Student: The starting design is an antibody Fv, and its target is a bacterial expansin-like EG45 domain-containing protein.

Target: MVAAINQADYATAAWCGACVDVTGPNGTVKVRIVDRCPGCVKGDLDLSRQAFEKIATLSAGRVPITWRESSCDVSGPLAYHFKDGANAFWTAIQIRNHRYPIAKVEAQVNGAYANIARVDYNYFIQTSGLGPGPYALRVTDTRGHVIEDTGIALGDNVTRTGAAQFPSCP

Starting design: VH: EVKLVESGGGLVKPGGSLKLSCAASGFTFSGSVMSWVRQTADKRLEWVASINSGSYSFYSGSVKGRFTISRDIARNILYLQMSSLRSEDTAMYYCARSQNPDVLFAYWGQGTLVTVSA VL: DVVVTQTPLSLPVSLGDQASISCRSSQSLLESNGNSILEWYLQKPGQSPKLLIYKVSNRFSGVPDRFSGSGSGTDFTLKISRVEAEDLGVYYCFQLVTSLLTFGGGTKLEIK

Modelled complex:
Amino acid sequence: MVAAINQADYATAAWCGACVDVTGPNGTVKVRIVDRCPGCVKGDLDLSRQAFEKIATLSAGRVPITWRESSCDVSGPLAYHFKDGANAFWTAIQIRNHRYPIAKVEAQVNGAYANIARVDYNYFIQTSGLGPGPYALRVTDTRGHVIEDTGIALGDNVTRTGAAQFPSCP
Amino acid sequence: EVKLVESGGGLVKPGGSLKLSCAASGFTFSGSVMSWVRQTADKRLEWVASINSGSYSFYSGSVKGRFTISRDIARNILYLQMSSLRSEDTAMYYCARSQNPDVLFAYWGQGTLVTVSA
Amino acid sequence: DVVVTQTPLSLPVSLGDQASISCRSSQSLLESNGNSILEWYLQKPGQSPKLLIYKVSNRFSGVPDRFSGSGSGTDFTLKISRVEAEDLGVYYCFQLVTSLLTFGGGTKLEIK
Repeated sequence: MVAAINQADYATAAWCGACVDVTGPNGTVKVRIVDRCPGCVKGDLDLSRQAFEKIATLSAGRVPITWRESSCDVSGPLAYHFKDGANAFWTAIQIRNHRYPIAKVEAQVNGAYANIARVDYNYFIQTSGLGPGPYALRVTDTRGHVIEDTGIALGDNVTRTGAAQFPSCP
Repeated sequence: EVKLVESGGGLVKPGGSLKLSCAASGFTFSGSVMSWVRQTADKRLEWVASINSGSYSFYSGSVKGRFTISRDIARNILYLQMSSLRSEDTAMYYCARSQNPDVLFAYWGQGTLVTVSA
Repeated sequence: DVVVTQTPLSLPVSLGDQASISCRSSQSLLESNGNSILEWYLQKPGQSPKLLIYKVSNRFSGVPDRFSGSGSGTDFTLKISRVEAEDLGVYYCFQLVTSLLTFGGGTKLEIK
């Protein structure tokens, strides 16, 4: 169950990987935002066929919807994906398998956490690198939950598994 | 014009300490990756340490725990504090500045000589 | 630990000759995106090293077009099409693989 989000809401990539409940004429479905829809207007979602069928008759093509942030149905801990080309002097990290949207990501520098900026394609990038690793990372979701993971090893186009997941209870 | 001038080299006994400086001009010092690279008497080059724009410090395995790279952004000075010096630390020490992540040592200073001898 | 081997260690030439210097890494430099961080430096007598080539084949600003770099994976070559007196000195390759920073041992280009 996936959807693309309109360009205006996508602007900061904050919704990429997040889950939303979409309500249409025939019901509600939970979808994960996995892409953007450049041709959509603010407030629009472009649902997969499977998701669309849960809220409307497929022949309708386009229907009025409402949607709101919801928790993703995930199992297991956060995952940390290092972008292709990542190295000690240029490091890009994407947070995956997260229950709630990600508000910020920080890396420990000299015993203190410092922010890593989010970019348009849903990576958190230090353009001068985070060093050789392994890293201590602190991830905050949009609901204020905080996870600290240590021992996250640098790699080129690799995914590392963390030790914890955001709580499932509201 | 990028200009890098190292100083503070000299003769020191094993186990001793020395602090190198690199005066920098002609670029945005705080936004650059700065490095120390050394050249031993056999002309081999070895990366020593780097400090990035976010103040992350990175060290080669041969110096980690003994050397500290730091910077004074207000004065545009890069430092290398060397401690527990060994004879194999004898080298010409160069300060280097990156141009971008693909080019770490785009600009080099003239070097300052460190000799560790009993 | 990555070993970087340059050959030859010494390359005697006559002015006007073509020169070719090899850099071989014990570990592939090919990143998932198809790029390699492989650089070439020249240290002239009495001077600090100067950058010639970055990312395998790109000439740095002010470097004459008689210098060219090539290669992929583990094997890389610097070529000088017509050696001039100002080209004499020691050539070093440099590589970055994730977090491993390694210089080659150097190749001395000198007059026969």

How does it sit?

Tutor: All structures and binding outcomes here come from computation, not measurement. Numbering is sequential along the binder's heavy chain (HC), its light chain (LC) and the target.

The site is mostly loops. Target F89 lies among HC V33, S50, F58 and L104 and LC L96 and L101. CDR-H2 runs along target S128 to P132, CDR-H3 meets W90, and CDR-L1 reaches D84 and D156.

Student: LC N33, in CDR-L1, rests against target D84. Suppose N33L is introduced. What happens to binding?

Tutor: Probably little, by the prediction, so the starting design remains the working design. The leucine keeps no lasting contact with the target, which suggests that the asparagine's contact with D84 contributes little.

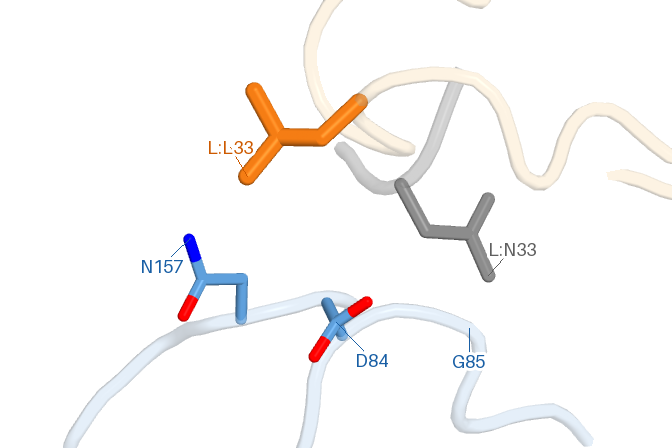
LC N33L near target D84, G85 and N157, with the old side chain gray, the new one orange and target residues blue. Each close-up shows one of several predicted models, with close polar atoms joined by dashes; the discussion ignores those that don't recur across predictions.

Student: HC G54, in CDR-H2, only grazes target V109 and S128. Does G54L improve binding?

Tutor: Yes, it is predicted to, and G54L enters the working design. The leucine lies against Q126, on a target strand. Glycine has no side chain, so the likely gain is from covering surface that was within reach but unused.

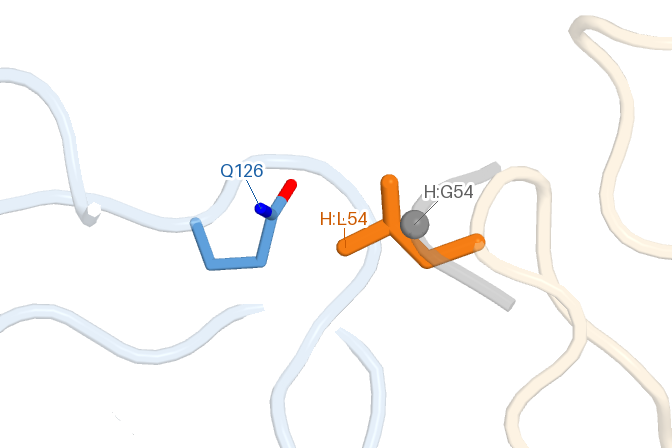
HC G54L beside target Q126.

Student: LC T98, in CDR-L3, touches target L154 and G155 and shares a backbone hydrogen bond with A88. What does T98Y do?

Tutor: It weakens predicted binding and is dropped. The backbone bond survives, but the tyrosine meets G155 and D156 and leaves L154, while HC F58 loses target P132. The long, rigid ring may be unable to settle against the nonpolar L154.

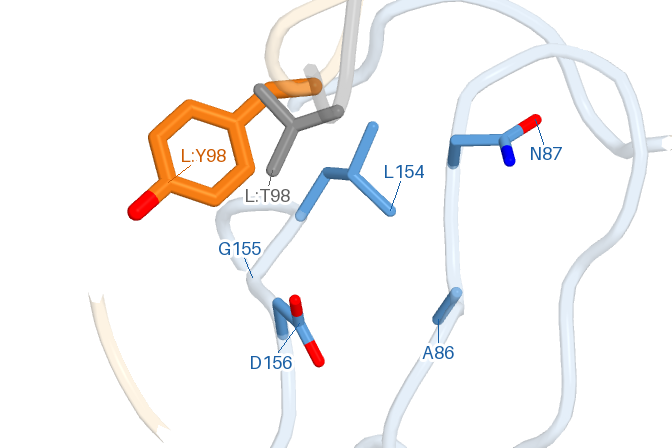
LC T98Y with target A86, N87, L154, G155 and D156.

Student: LC L96, also in CDR-L3, contacts target N87 and F89. How does L96H affect affinity?

Tutor: Predicted affinity falls sharply, so the leucine stays. The complex has no reliable modelled arrangement, leaving no new contacts to interpret. Plausibly, a flat, polar imidazole fits poorly where leucine gives F89 a nonpolar neighbor.

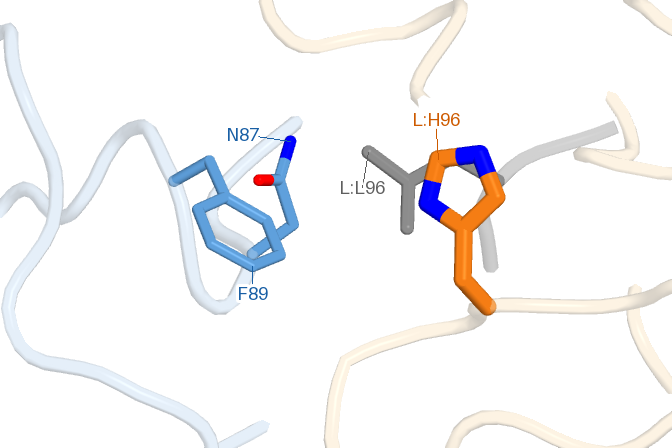
LC L96H with target N87 and F89.

Student: HC P101, in CDR-H3, leans on target W90. Should P101S go into affinity maturation?

Tutor: It is optional, since predicted binding seems unaffected, and the working design keeps proline. Serine still touches W90. Elsewhere there are small trades: HC S53 gains a backbone hydrogen bond to target S128, for example, while HC N52 loses its bond to that residue's backbone. The proline ring appears dispensable.

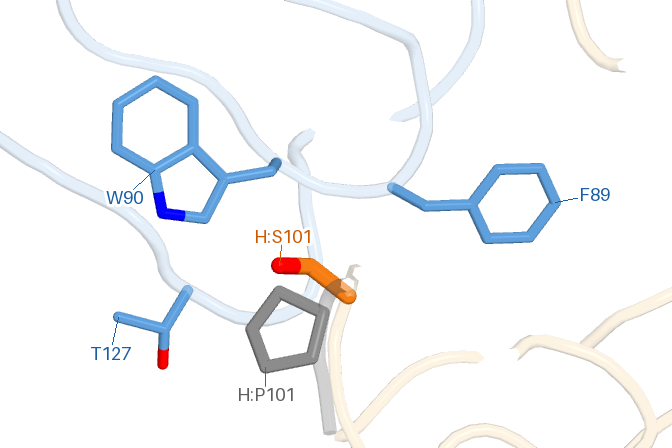
HC P101S with target F89, W90 and T127.

Student: Back to LC L96, beside target N87 and F89. Is L96F predicted to strengthen or weaken binding?

Tutor: To weaken it, so it is set aside. Phenylalanine touches the same residues, and LC S32 and HC S55 even gain backbone hydrogen bonds, though LC T98 loses target G155. The contacts alone don't explain the decline. Since histidine also fares poorly, I infer that this space suits a branched aliphatic side chain better than a ring.

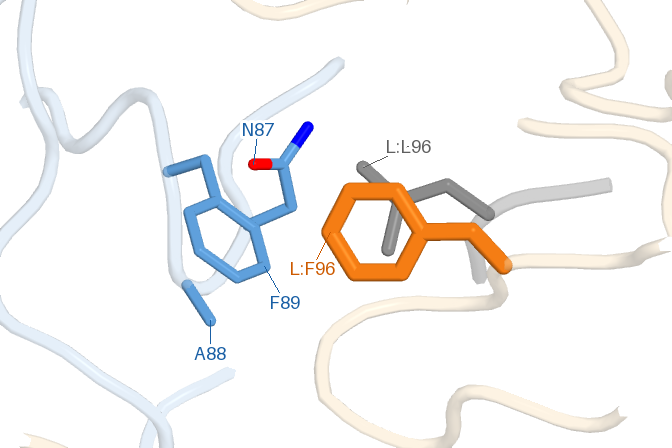
LC L96F with target N87, A88 and F89.

Student: HC F58, in CDR-H2, covers target F89, L130, G131 and P132. Suppose it undergoes the replacement F58E. What follows?

Tutor: Binding is expected to weaken greatly, and phenylalanine stays. No dependable binding geometry emerges. Glutamate removes a broad aromatic face and would put a charge against a largely nonpolar patch, probably at a high cost in lost hydration.

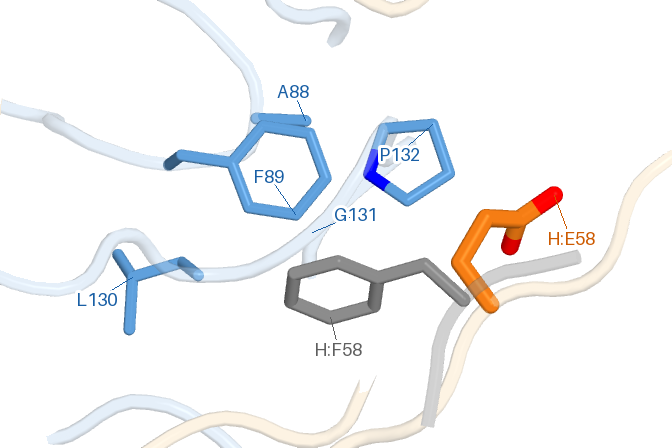
HC F58E with target A88, F89, L130, G131 and P132.

Student: LC L101, in CDR-L3, also touches target F89. Does L101W improve binding?

Tutor: No, it makes predicted binding much worse and is discarded. Tryptophan reaches A88, F89 and P132, but LC L96 loses N87 and F89, and LC T98 loses its backbone bond to A88. New contacts at target N110 and N157 don't compensate. The bulky indole probably pushes CDR-L3 out of position.

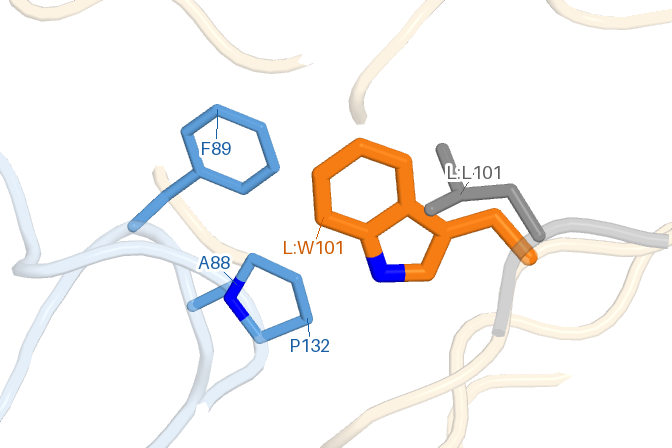
LC L101W with target A88, F89 and P132, the old binder overlaid on the new pose.

Student: LC T98 still has its backbone bond to target A88 and its contacts with L154 and G155. What does T98L do?

Tutor: It strengthens predicted binding, and joins G54L in the working design. Leucine preserves the backbone bond, holds L154 and G155, and adds D156. On the heavy chain, V33 and S53 gain contacts with target S128 and L54 with V109, while N52 loses a hydrogen bond. Tyrosine also reaches D156, so the likelier advantage is a flexible, nonpolar side chain that extends without giving up L154.

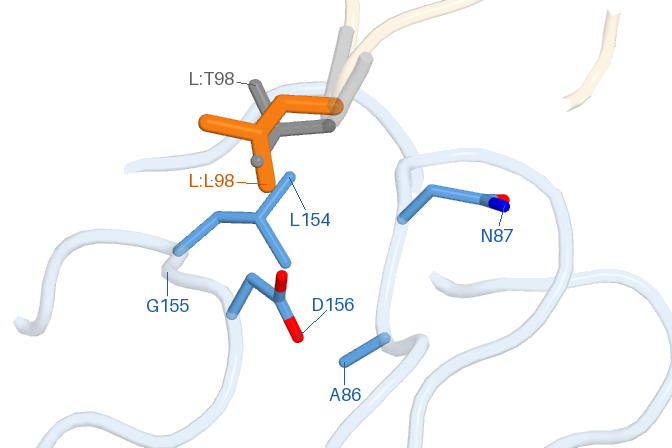
LC T98L with target A86, N87, L154, G155 and D156.

Student: HC F58 now lies against target A88, F89, G131 and P132. How does F58W affect affinity?

Tutor: Computed affinity increases, and F58W is carried forward. Tryptophan meets the same residues, and HC L54 picks up target A114. The larger ring probably covers this nonpolar patch more fully, which also fits the poor result with glutamate.

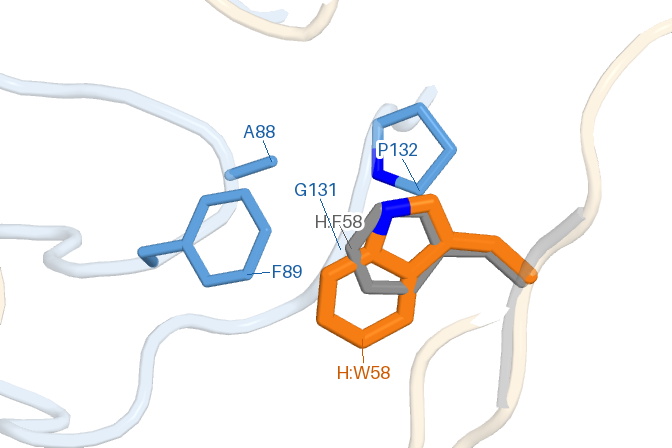
HC F58W with target A88, F89, G131 and P132.

Student: HC S53, in CDR-H2, hydrogen-bonds to target S128 through both backbone and side chain. Should S53A go into affinity maturation?

Tutor: It can be left out, as predicted binding hardly moves, and serine stays. Alanine keeps the backbone bond and loses the hydroxyl's. That bond may be worth little because water can take its place.

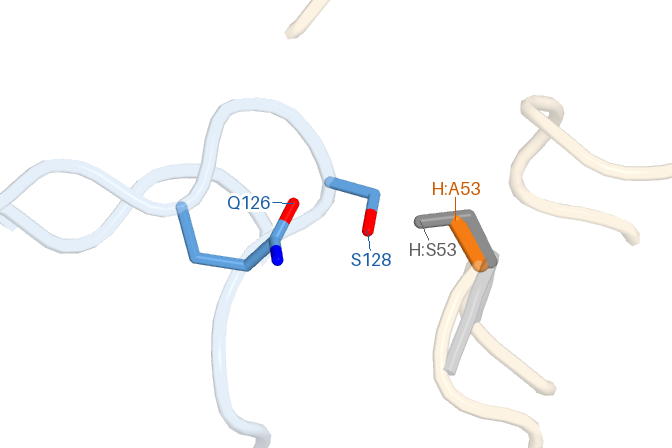
HC S53A with target Q126 and S128.

Student: LC S36, in CDR-L1, has no persistent contact with the target. Is S36I predicted to strengthen or weaken binding?

Tutor: Neither; predicted binding stays about the same, and so does the working design. Isoleucine makes no lasting contact either, so the position seems too distant for the added bulk to matter.

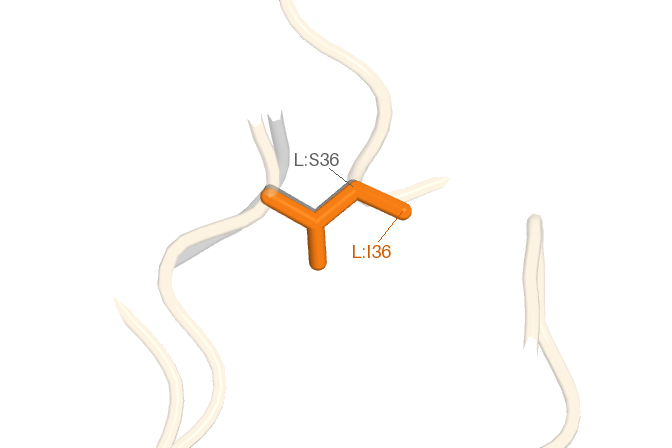
LC S36I, with no target residue near enough to be drawn.

Student: LC E31, in CDR-L1, just brushes target G85, N87 and D156. Suppose E31R is introduced. What happens?

Tutor: Little change is expected, and it isn't adopted. Arginine hydrogen-bonds to the backbone of G85. Reversing the charge near D156 might look attractive, but no salt bridge appears, and the new bond may simply replace one with water.

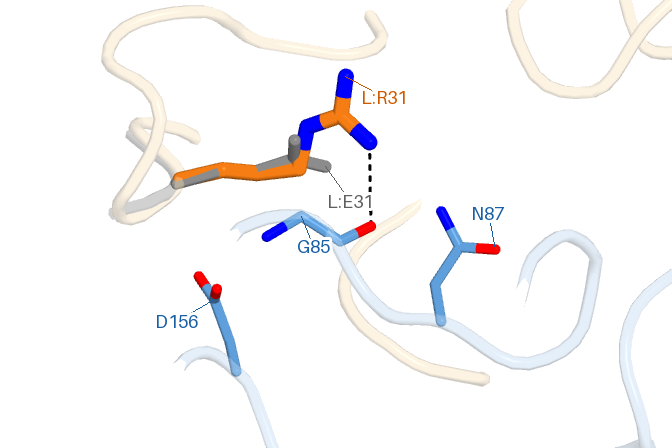
LC E31R with target G85, N87 and D156.

Student: From that same glutamate, with its faint contacts to target G85, N87 and D156, does E31Y improve binding?

Tutor: No, it is roughly neutral in the prediction, so glutamate remains. Tyrosine settles against those residues, while HC L54 loses target A114. With acidic, basic and aromatic side chains faring alike, this polar stretch seems to offer little reward for closer contact.

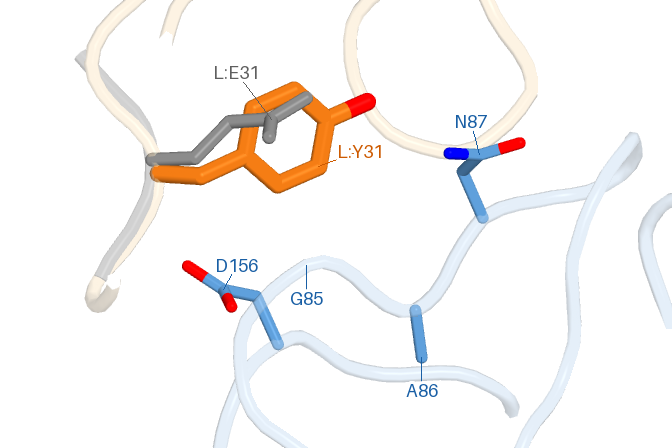
LC E31Y with target G85, A86, N87 and D156.

Student: Next door, LC S32 touches target D84 and N157 and hydrogen-bonds to D156 through backbone and side chain. What does S32V do?

Tutor: Nothing notable; predicted binding holds steady, and serine is retained. Valine keeps the backbone bond and lies against D84, D156 and N157. That added packing may offset the lost hydroxyl bond, or the bond may contribute little.

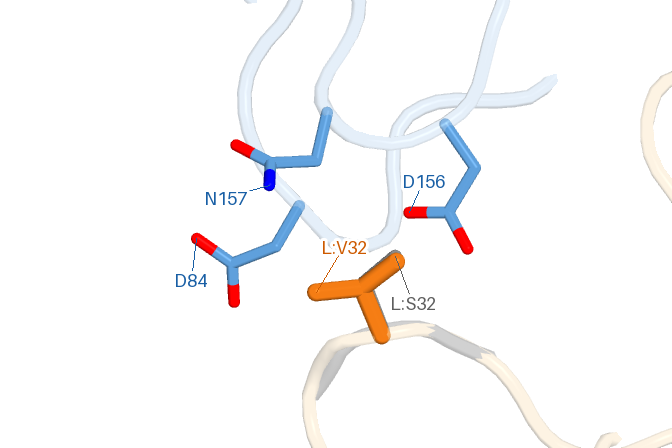
LC S32V with target D84, D156 and N157.

Student: Which design comes out best overall?

Tutor: The one carrying HC G54L, HC F58W and LC T98L. It is predicted to bind far better than the starting design, and its interface is modelled with confidence.

Final design: VH: EVKLVESGGGLVKPGGSLKLSCAASGFTFSGSVMSWVRQTADKRLEWVASINSLSYSWYSGSVKGRFTISRDIARNILYLQMSSLRSEDTAMYYCARSQNPDVLFAYWGQGTLVTVSA VL: DVVVTQTPLSLPVSLGDQASISCRSSQSLLESNGNSILEWYLQKPGQSPKLLIYKVSNRFSGVPDRFSGSGSGTDFTLKISRVEAEDLGVYYCFQLVLSLLTFGGGTKLEIK

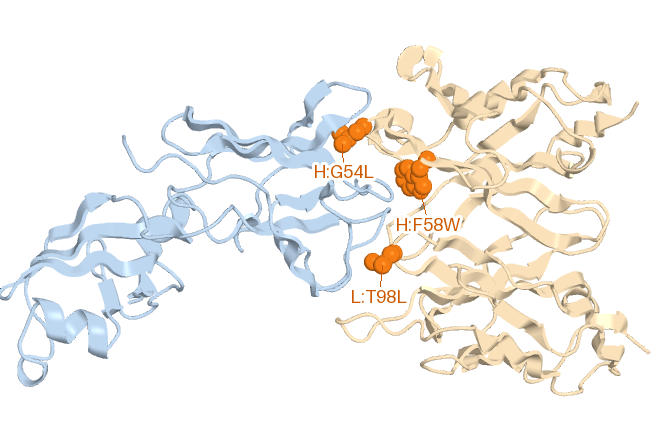
The whole final complex, with the target pale blue, the binder pale orange and the side chains that differ from the start as orange spheres.

Student: So what does this target want from a binder?

Tutor: The predictions favor a well-fitted, mostly nonpolar surround for target F89. That means a large aromatic at HC 58, with tryptophan best among those tried, and leucines at LC 96 and LC 101. Farther out, they favor leucine at HC 54, against target V109, A114 and Q126, and at LC 98, against L154 to D156. Backbone hydrogen bonds from LC 98 to A88, HC 53 to S128 and LC 32 to D156 are present in the best design and look worth preserving.

The CDR-L1 positions tried, along with HC 53 and HC 101, tolerate their replacements without predicted gain. The predictions disfavor an acidic side chain at HC 58 and rings at LC 96, 98 and 101, where extra contacts seem unable to make up for a poorer fit.